# Minibinder variants against a sigma-70 region 2 protein

The target was an RNA polymerase sigma-70 region 2 domain-containing protein from Bacteroidota.

Target sequence: MDQLEFRQFNQRQFSDLLKSGDGTMLKALYLRYYKNIEHYVERNSGSSDDAKDIYQEAFTAVWRNVQLDRFVPNDEGEFAAYLSRVAKNKWIDELRKNKNKHQVSMDGEHELSMVSEMEADQTDAYIDTVKRQYKHLGERCRELLGRFYFHKQSLRKIAAIFDWTEASAKNNKYRCLKQLRELVLKGVNNG

Starting binder: MTKEEAKEFLEFMFDLLEEISDPGFDELKEEAIRALAEKFDMTIVQARIHIDLLKDMMSGAGDDQ

A model of the two together, with the target as the first chain:
């Protein structure tokens, strides 16, 4: 009994802190996830100013849903996943509106509304699997892939850092991706 | 997306990642977006969101403390 009540209190405590509107916590949450949405908006025909507006709207909407008990996150991860979904959906709606004014596009412009519905169902589950399995990858592989894909460092630069030839860096990138692929696909099957 | 569709999506994404010769995701983003949209009968915007979410997760995993 006490253990179950303790878990219930801990979950309610996180949601209660959000509902209280603690300025320090809300500011930390706001800043922590802003960059992900900014990158998304900028890669999808938006400016940094667009990202600020969209993220502020999304954050306010999510916070309001918490206040209204329409969204009761168990932890920060659930909060962040929902916030990301709301922000991206708002930007998709903006793209649909601007696409008709800005350019004549031949890519499925009339399909934008379906994006919001389809993404809500499954995106977080398999993305979380990738994140978990990436952490199980060896430290050298995590560093190599991170430098190449996220920090945009050339294989020549990475080779110099690891004291490898460029050919060795290529071979290690391939092996690391193959290992990650195997880990992730096993994780999805177990899910 | 179903569990089987998610598995097929991930397999397709790893095939594309293995083909990238330039650092980063920029080369992958355009090719992956078109291929994903066609293969899974989704819009270009839907495909872009899936790819960006994967990129964000891999980026966050590199800084895990």
């Amino acid at each position: 009994m006490d253990q179950l009540e303790f878990r219930q209190f801990n979950q309610r405590q996180f949601s209660d802190l959000l509902k209280s509107g603690d300025g320090t916590m809300l500011k930390a949450l706001y800043l922590r996830y802003y960059k992900n949405i900014e990158h998304y908006v900028e890669r999808n025909s938006g400016s940094s100013d667009d990202a600020k507006d969209i993220y502020q709207e999304a954050f306010t909407a999510v916070w309001r849903n918490v206040q209204l008990d329409r969204f009761v996150p168990n932890d920060e991860g659930e909060f962040a996943a929902y916030l990301s979904r709301v922000a991206k959906n708002k930007w998709i709606d903006e793209l649909r509106k601007n696409k008709n004014k800005h350019q004549v596009s031949m890519d499925g412009e009339h399909e934008l509304s379906m994006v919001s519905e389809m993404e809500a169902d499954q995106t977080d589950a398999y993305i979380d699997t990738v994140k978990r399995q990436y952490k199980h990858l060896g430290e050298r592989c995590r560093e190599l892939l991170g430098r190449f894909y996220f920090h945009k460092q050339s294989l020549r630069k990475i080779a110099a850092i690891f004291d490898w030839t460029e050919a060795s860096a290529k071979n290690n990138k391939y092996r690391c991706l193959k290992q990650l692929r195997e880990l992730v696909l096993k994780g999805v099957n177990n899910g | 997306m179903t569990k089987e569709e998610a598995k097929e999506f991930l397999e397709f994404m790893f095939d594309l990642l293995e083909e990238i010769s330039d650092p980063g995701f920029d080369e992958l983003k355009e090719e992956a977006i078109r291929a994903l949209a066609e293969k899974f009968d989704m819009t270009i915007v839907q495909a872009r969101i899936h790819i960006d979410l994967l990129k964000d997760m891999m980026s966050g995993a590199g800084d895990d403390q």

All structures and binding effects here are computed predictions, not measurements.

## 1. K3F+T43H+M58I

This design ranked lower than the start, which remained the incumbent. Binder K3, in helix 1, had hydrogen-bonded to the backbone of target V188, N189 and G191. Binder M58, in helix 3, had rested against target F150, while loop residue T43 had no steady partner. The variant could not be placed reliably, leaving the cause unresolved.

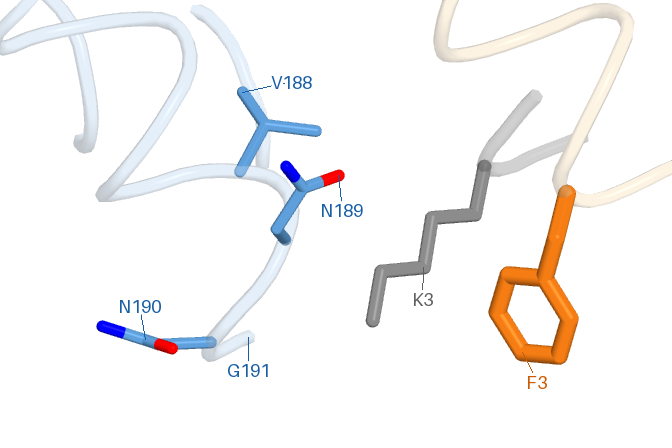
K3F overlaid on the earlier pose, with the old side chain gray, the new one orange and target V188, N189 and G191 blue. These views use one predicted model apiece and draw its polar contacts as dashes; the text counts only contacts that most of the models share.

## 2. D15Y+D26T+M58Y

These mutations were predicted to impair binding and were dropped. Binder D15 (helix 1) and D26 (helix 2) had formed salt bridges with target R181 and K152, respectively. Removing both charges was a plausible cost, but no dependable pose emerged, and the ring at binder position 58 may have contributed.

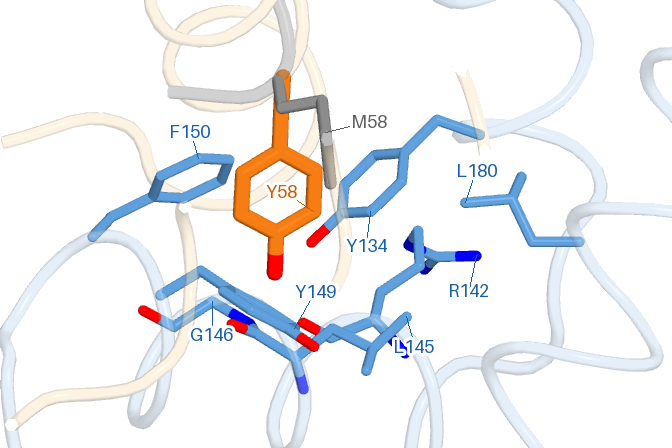
M58Y overlaid on the earlier pose, with target Y134, Y149 and F150.

## 3. A6L

A6L was predicted to be beneficial and became the incumbent. In helix 1, alanine had touched only target Y126; leucine also reached V188, probably filling hydrophobic space between them. The pose shifted, bringing binder M58 against target Y149 and breaking the hydrogen bond from binder K7 to target N189.

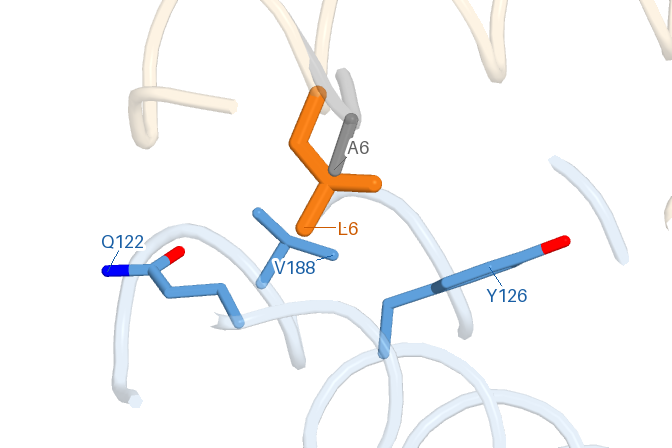
A6L with target Q122, Y126 and V188, the old binder overlaid on the new pose.

## 4. E11S+M57A+A61Y

This design came out far ahead in the prediction and was carried forward. Binder position 11 exchanged contact with target L185 for a backbone hydrogen bond to R181. Shortening binder M57 in helix 3 kept target V130 but released K131 and Y134. Binder Y61, at a previously unengaged loop position, lay against target R142, E143, G146, R147 and H151. The pose also moved, and no single mutation could be credited.

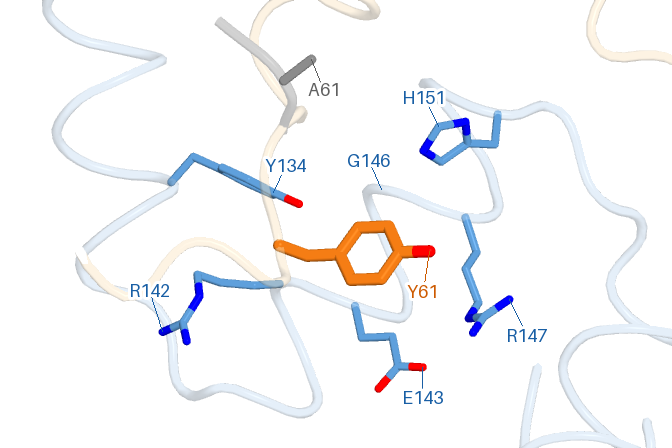
A61Y with target R142, E143, R147 and H151, the old binder overlaid on the new pose.

## 5. M58I

M58I was predicted to be neutral and was not kept. Methionine had contacted target Y134, L145, Y149 and L180, with a backbone hydrogen bond to Y134. The shorter, branched isoleucine retained only Y149 and L180. New contacts elsewhere, including binder E18 with target K173 and L177, may have compensated.

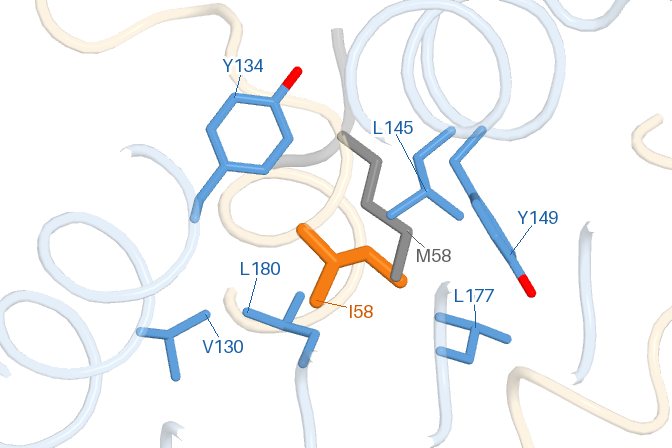
M58I with target Y134, L145, Y149 and L180.

## 6. A57E

A57E was predicted to be strongly deleterious, so alanine stayed. Glutamate kept the contact with target V130, reached I127 and formed a salt bridge with R85. Holding a charge against two hydrophobic side chains probably cost more than that bridge returned. Binder K55 and D56 also lost their respective contacts with target Y149 and F150.

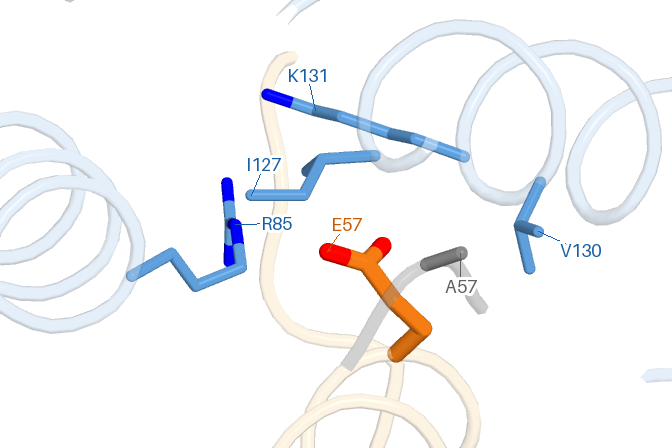
A57E with target R85, I127, V130 and K131.

## 7. F14V+D52L+A57S

The combination ranked far lower than the incumbent and was discarded. Binder F14, in helix 1, had covered target L177, L180, R181 and V184, a patch valine may be too small to span. However, binder D52 had grazed target Y40, and A57S put a polar group where alanine had met target V130. Without a trustworthy pose, these explanations remained tentative.

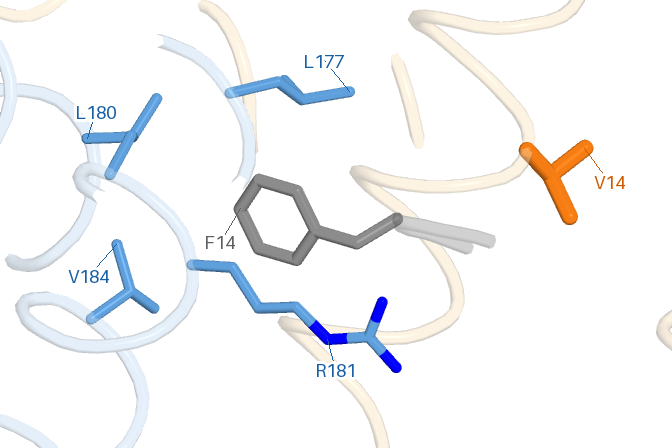
F14V overlaid on the earlier pose, with target L177, L180, R181 and V184.

## 8. K7L+R48Y+M58W

This design was markedly inferior by the score, and the incumbent stood. Binder L7 kept lysine's neighbors but lost its hydrogen bond to target N189. Binder position 48 traded glancing contacts with target R43 and N44 for one with R70. Binder W58 gained target V130 and F150 but lost L145 and the backbone hydrogen bond to Y134. The pose shifted, possibly to accommodate the bulky indole.

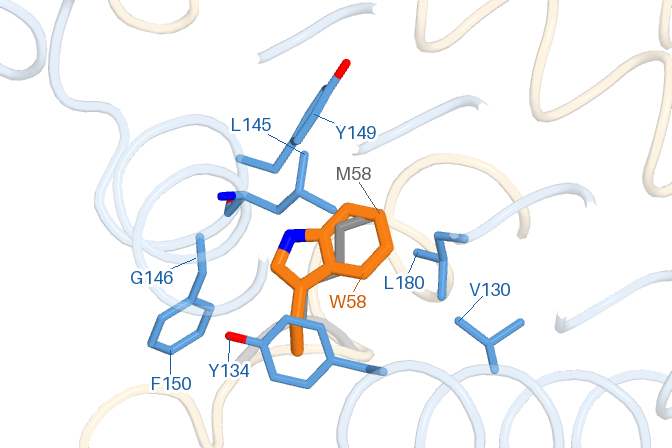
M58W with target V130, Y134, Y149 and F150, the old binder overlaid on the new pose.

## 9. F14G+F40L+D52M

These mutations came out far behind in the prediction and were dropped. The binder's placement was uncertain. Glycine removed the ring that had covered target L177, L180, R181 and V184, and may have destabilized helix 1. Binder F40 had no steady target partner, and D52 only a marginal one. As in design 7, positions 14 and 52 changed together, with F14 the likelier loss.

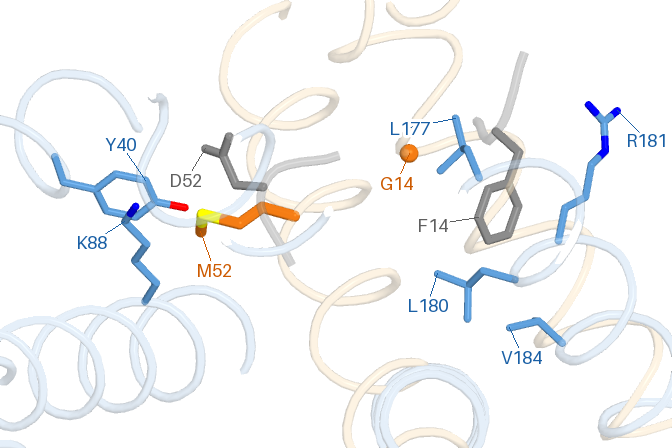
F14G+D52M overlaid on the earlier pose, with target Y40, K88, L177 and V184.

## 10. F25Y+K55I+Y61A

This set was predicted to improve binding and became the incumbent. Binder F25, in helix 2, had lacked a stable contact; tyrosine met target F148, Y149 and K152 and hydrogen-bonded to the Y149 backbone. Binder I55 touched target Y149 as lysine had, but without a charge. Binder D22 gained contacts with target S154 and L155. Restoring binder A61 gave up that tyrosine's contacts, so they were dispensable in this combination.

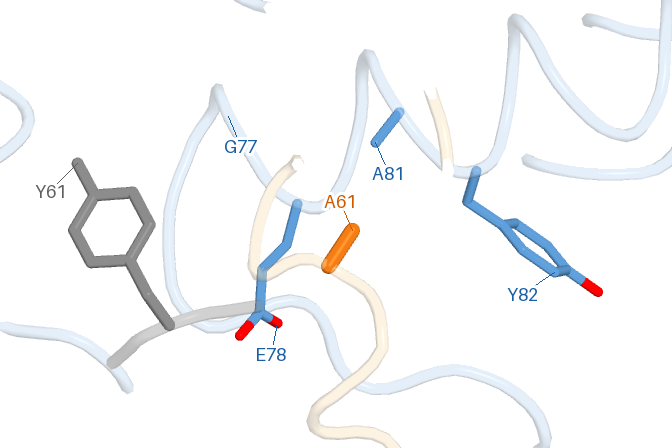
Y61A with target G77, E78, A81 and Y82, the old binder overlaid on the new pose.

## 11. D22F+Y25F+T43S

The design ranked level with the incumbent, which was retained. Binder loop residue F22 lost aspartate's hydrogen bond to the target L155 backbone but lay along F148 and K152 through S154. Binder F25 kept its packing without the hydrogen bond, and S43 remained unengaged. Either those bonds mattered little or the added ring offset their loss.

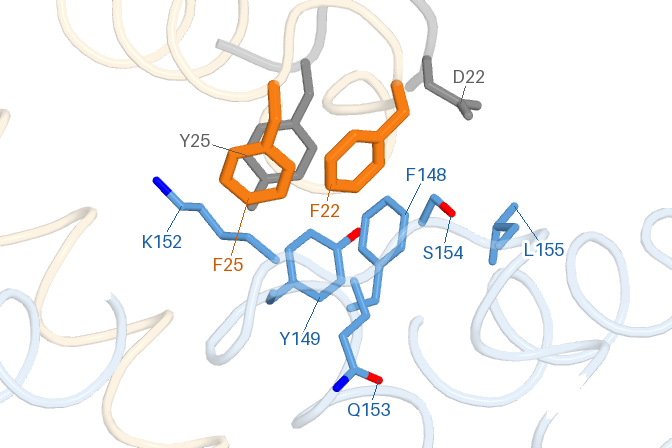
D22F+Y25F with target F148, Y149, K152 and L155.

## 12. I20K+D41E+I49V

These changes were predicted to impair binding severely and were rejected. Binder loop residue I20 had touched target Y149 and made a backbone hydrogen bond to K173. Lysine held neither, perhaps repelled by K173, and the pose shifted. The other mutations looked milder: binder position 41 still had no steady contact, and V49 still met target I92.

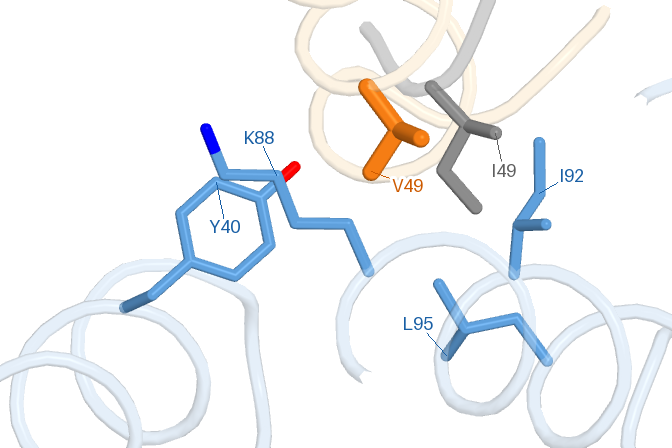
I49V with target Y40, K88, I92 and L95.

## 13. L6I+F9V+E18D

Together these helix 1 mutations were predicted to be neutral, and none was kept. Binder I6 preserved contact with target Y126 and V188. Binder V9 lost phenylalanine's contacts with target M118 and Y126, whereas binder D18 kept target Y174 and added L177. Gains and losses may have balanced.

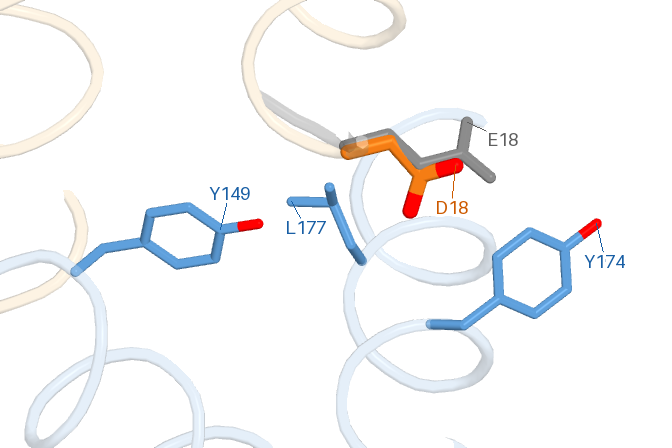
E18D with target Y149, Y174 and L177, the old binder overlaid on the new pose.

## 14. K3S+L10A+S59T

This design ranked lower and was set aside. Binder S3 hydrogen-bonded to the backbone of target V188 instead of N189. Binder T59 kept target F150, adding G146 and a backbone hydrogen bond to Y134. Binder A10 still touched target Y126, but in the shifted pose binder L6 no longer did. Thinner packing along helix 1 may have outweighed the gains.

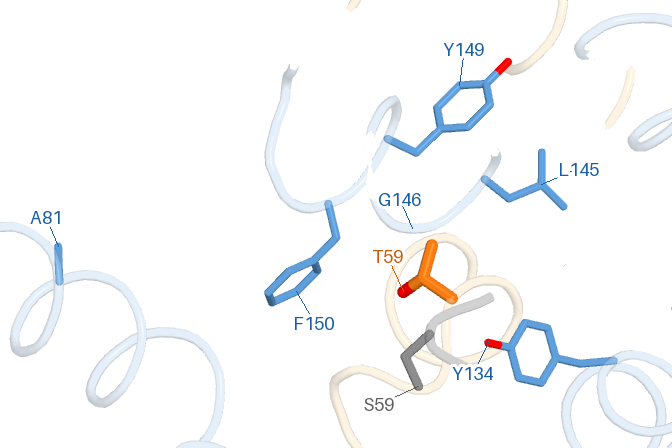
S59T with target Y134, G146 and F150.

## 15. E18F+D41T+D63L

The prediction put this design about even with the incumbent, which stayed. Binder F18 kept target Y174 and added L177 and K178. Binder L63, near the C-terminus, exchanged a faint contact with target K135 for F71 and Y82, while binder T41 found no steady partner. The contacts did not explain why the extra packing brought no gain.

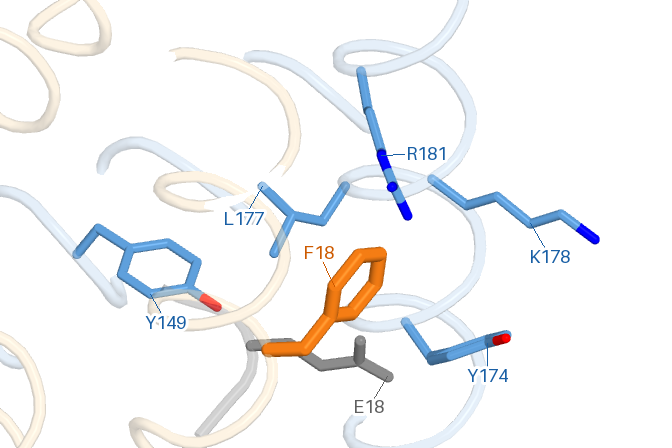
E18F with target Y174, L177 and K178.

## Final design and target preferences

Design 10 was best overall and ranked far higher than the start, carrying A6L+E11S+F25Y+K55I+M57A in a confidently predicted complex.

Final binder: MTKEELKEFLSFMFDLLEEISDPGYDELKEEAIRALAEKFDMTIVQARIHIDLLIDAMSGAGDDQ

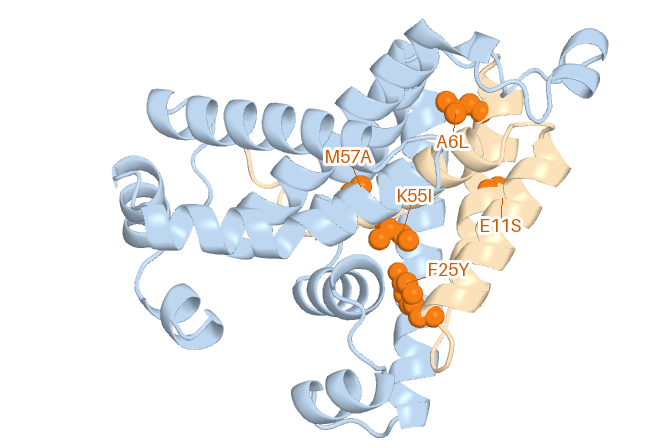
The final complex, with the target pale blue, the binder pale orange and side chains that differ from the start as orange spheres.

The predictions favored a hydrophobic face on binder helix 1: leucine or possibly isoleucine at position 6 against target Y126 and V188, leucine at 10, and phenylalanine at 14 over target L177, L180 and V184. Only A6L was shown to help alone; preferences drawn from combined mutations were less certain.

Around target Y149, they favored binder I20, an aromatic ring at 25, I55, and methionine or isoleucine at 58. Alanine suited binder position 57 beside target V130. Binder S11 and D15 supplied polar partners for target R181, as binder D26 did for target K152. Binder positions 18 and 22 appeared to accept either acidic or aromatic side chains.

The predictions argued most directly against glutamate at binder position 57. In combinations, they also disfavored shrinking L10 or F14, lysine at 20, tyrosine or tryptophan at 58, and removing both acids at 15 and 26.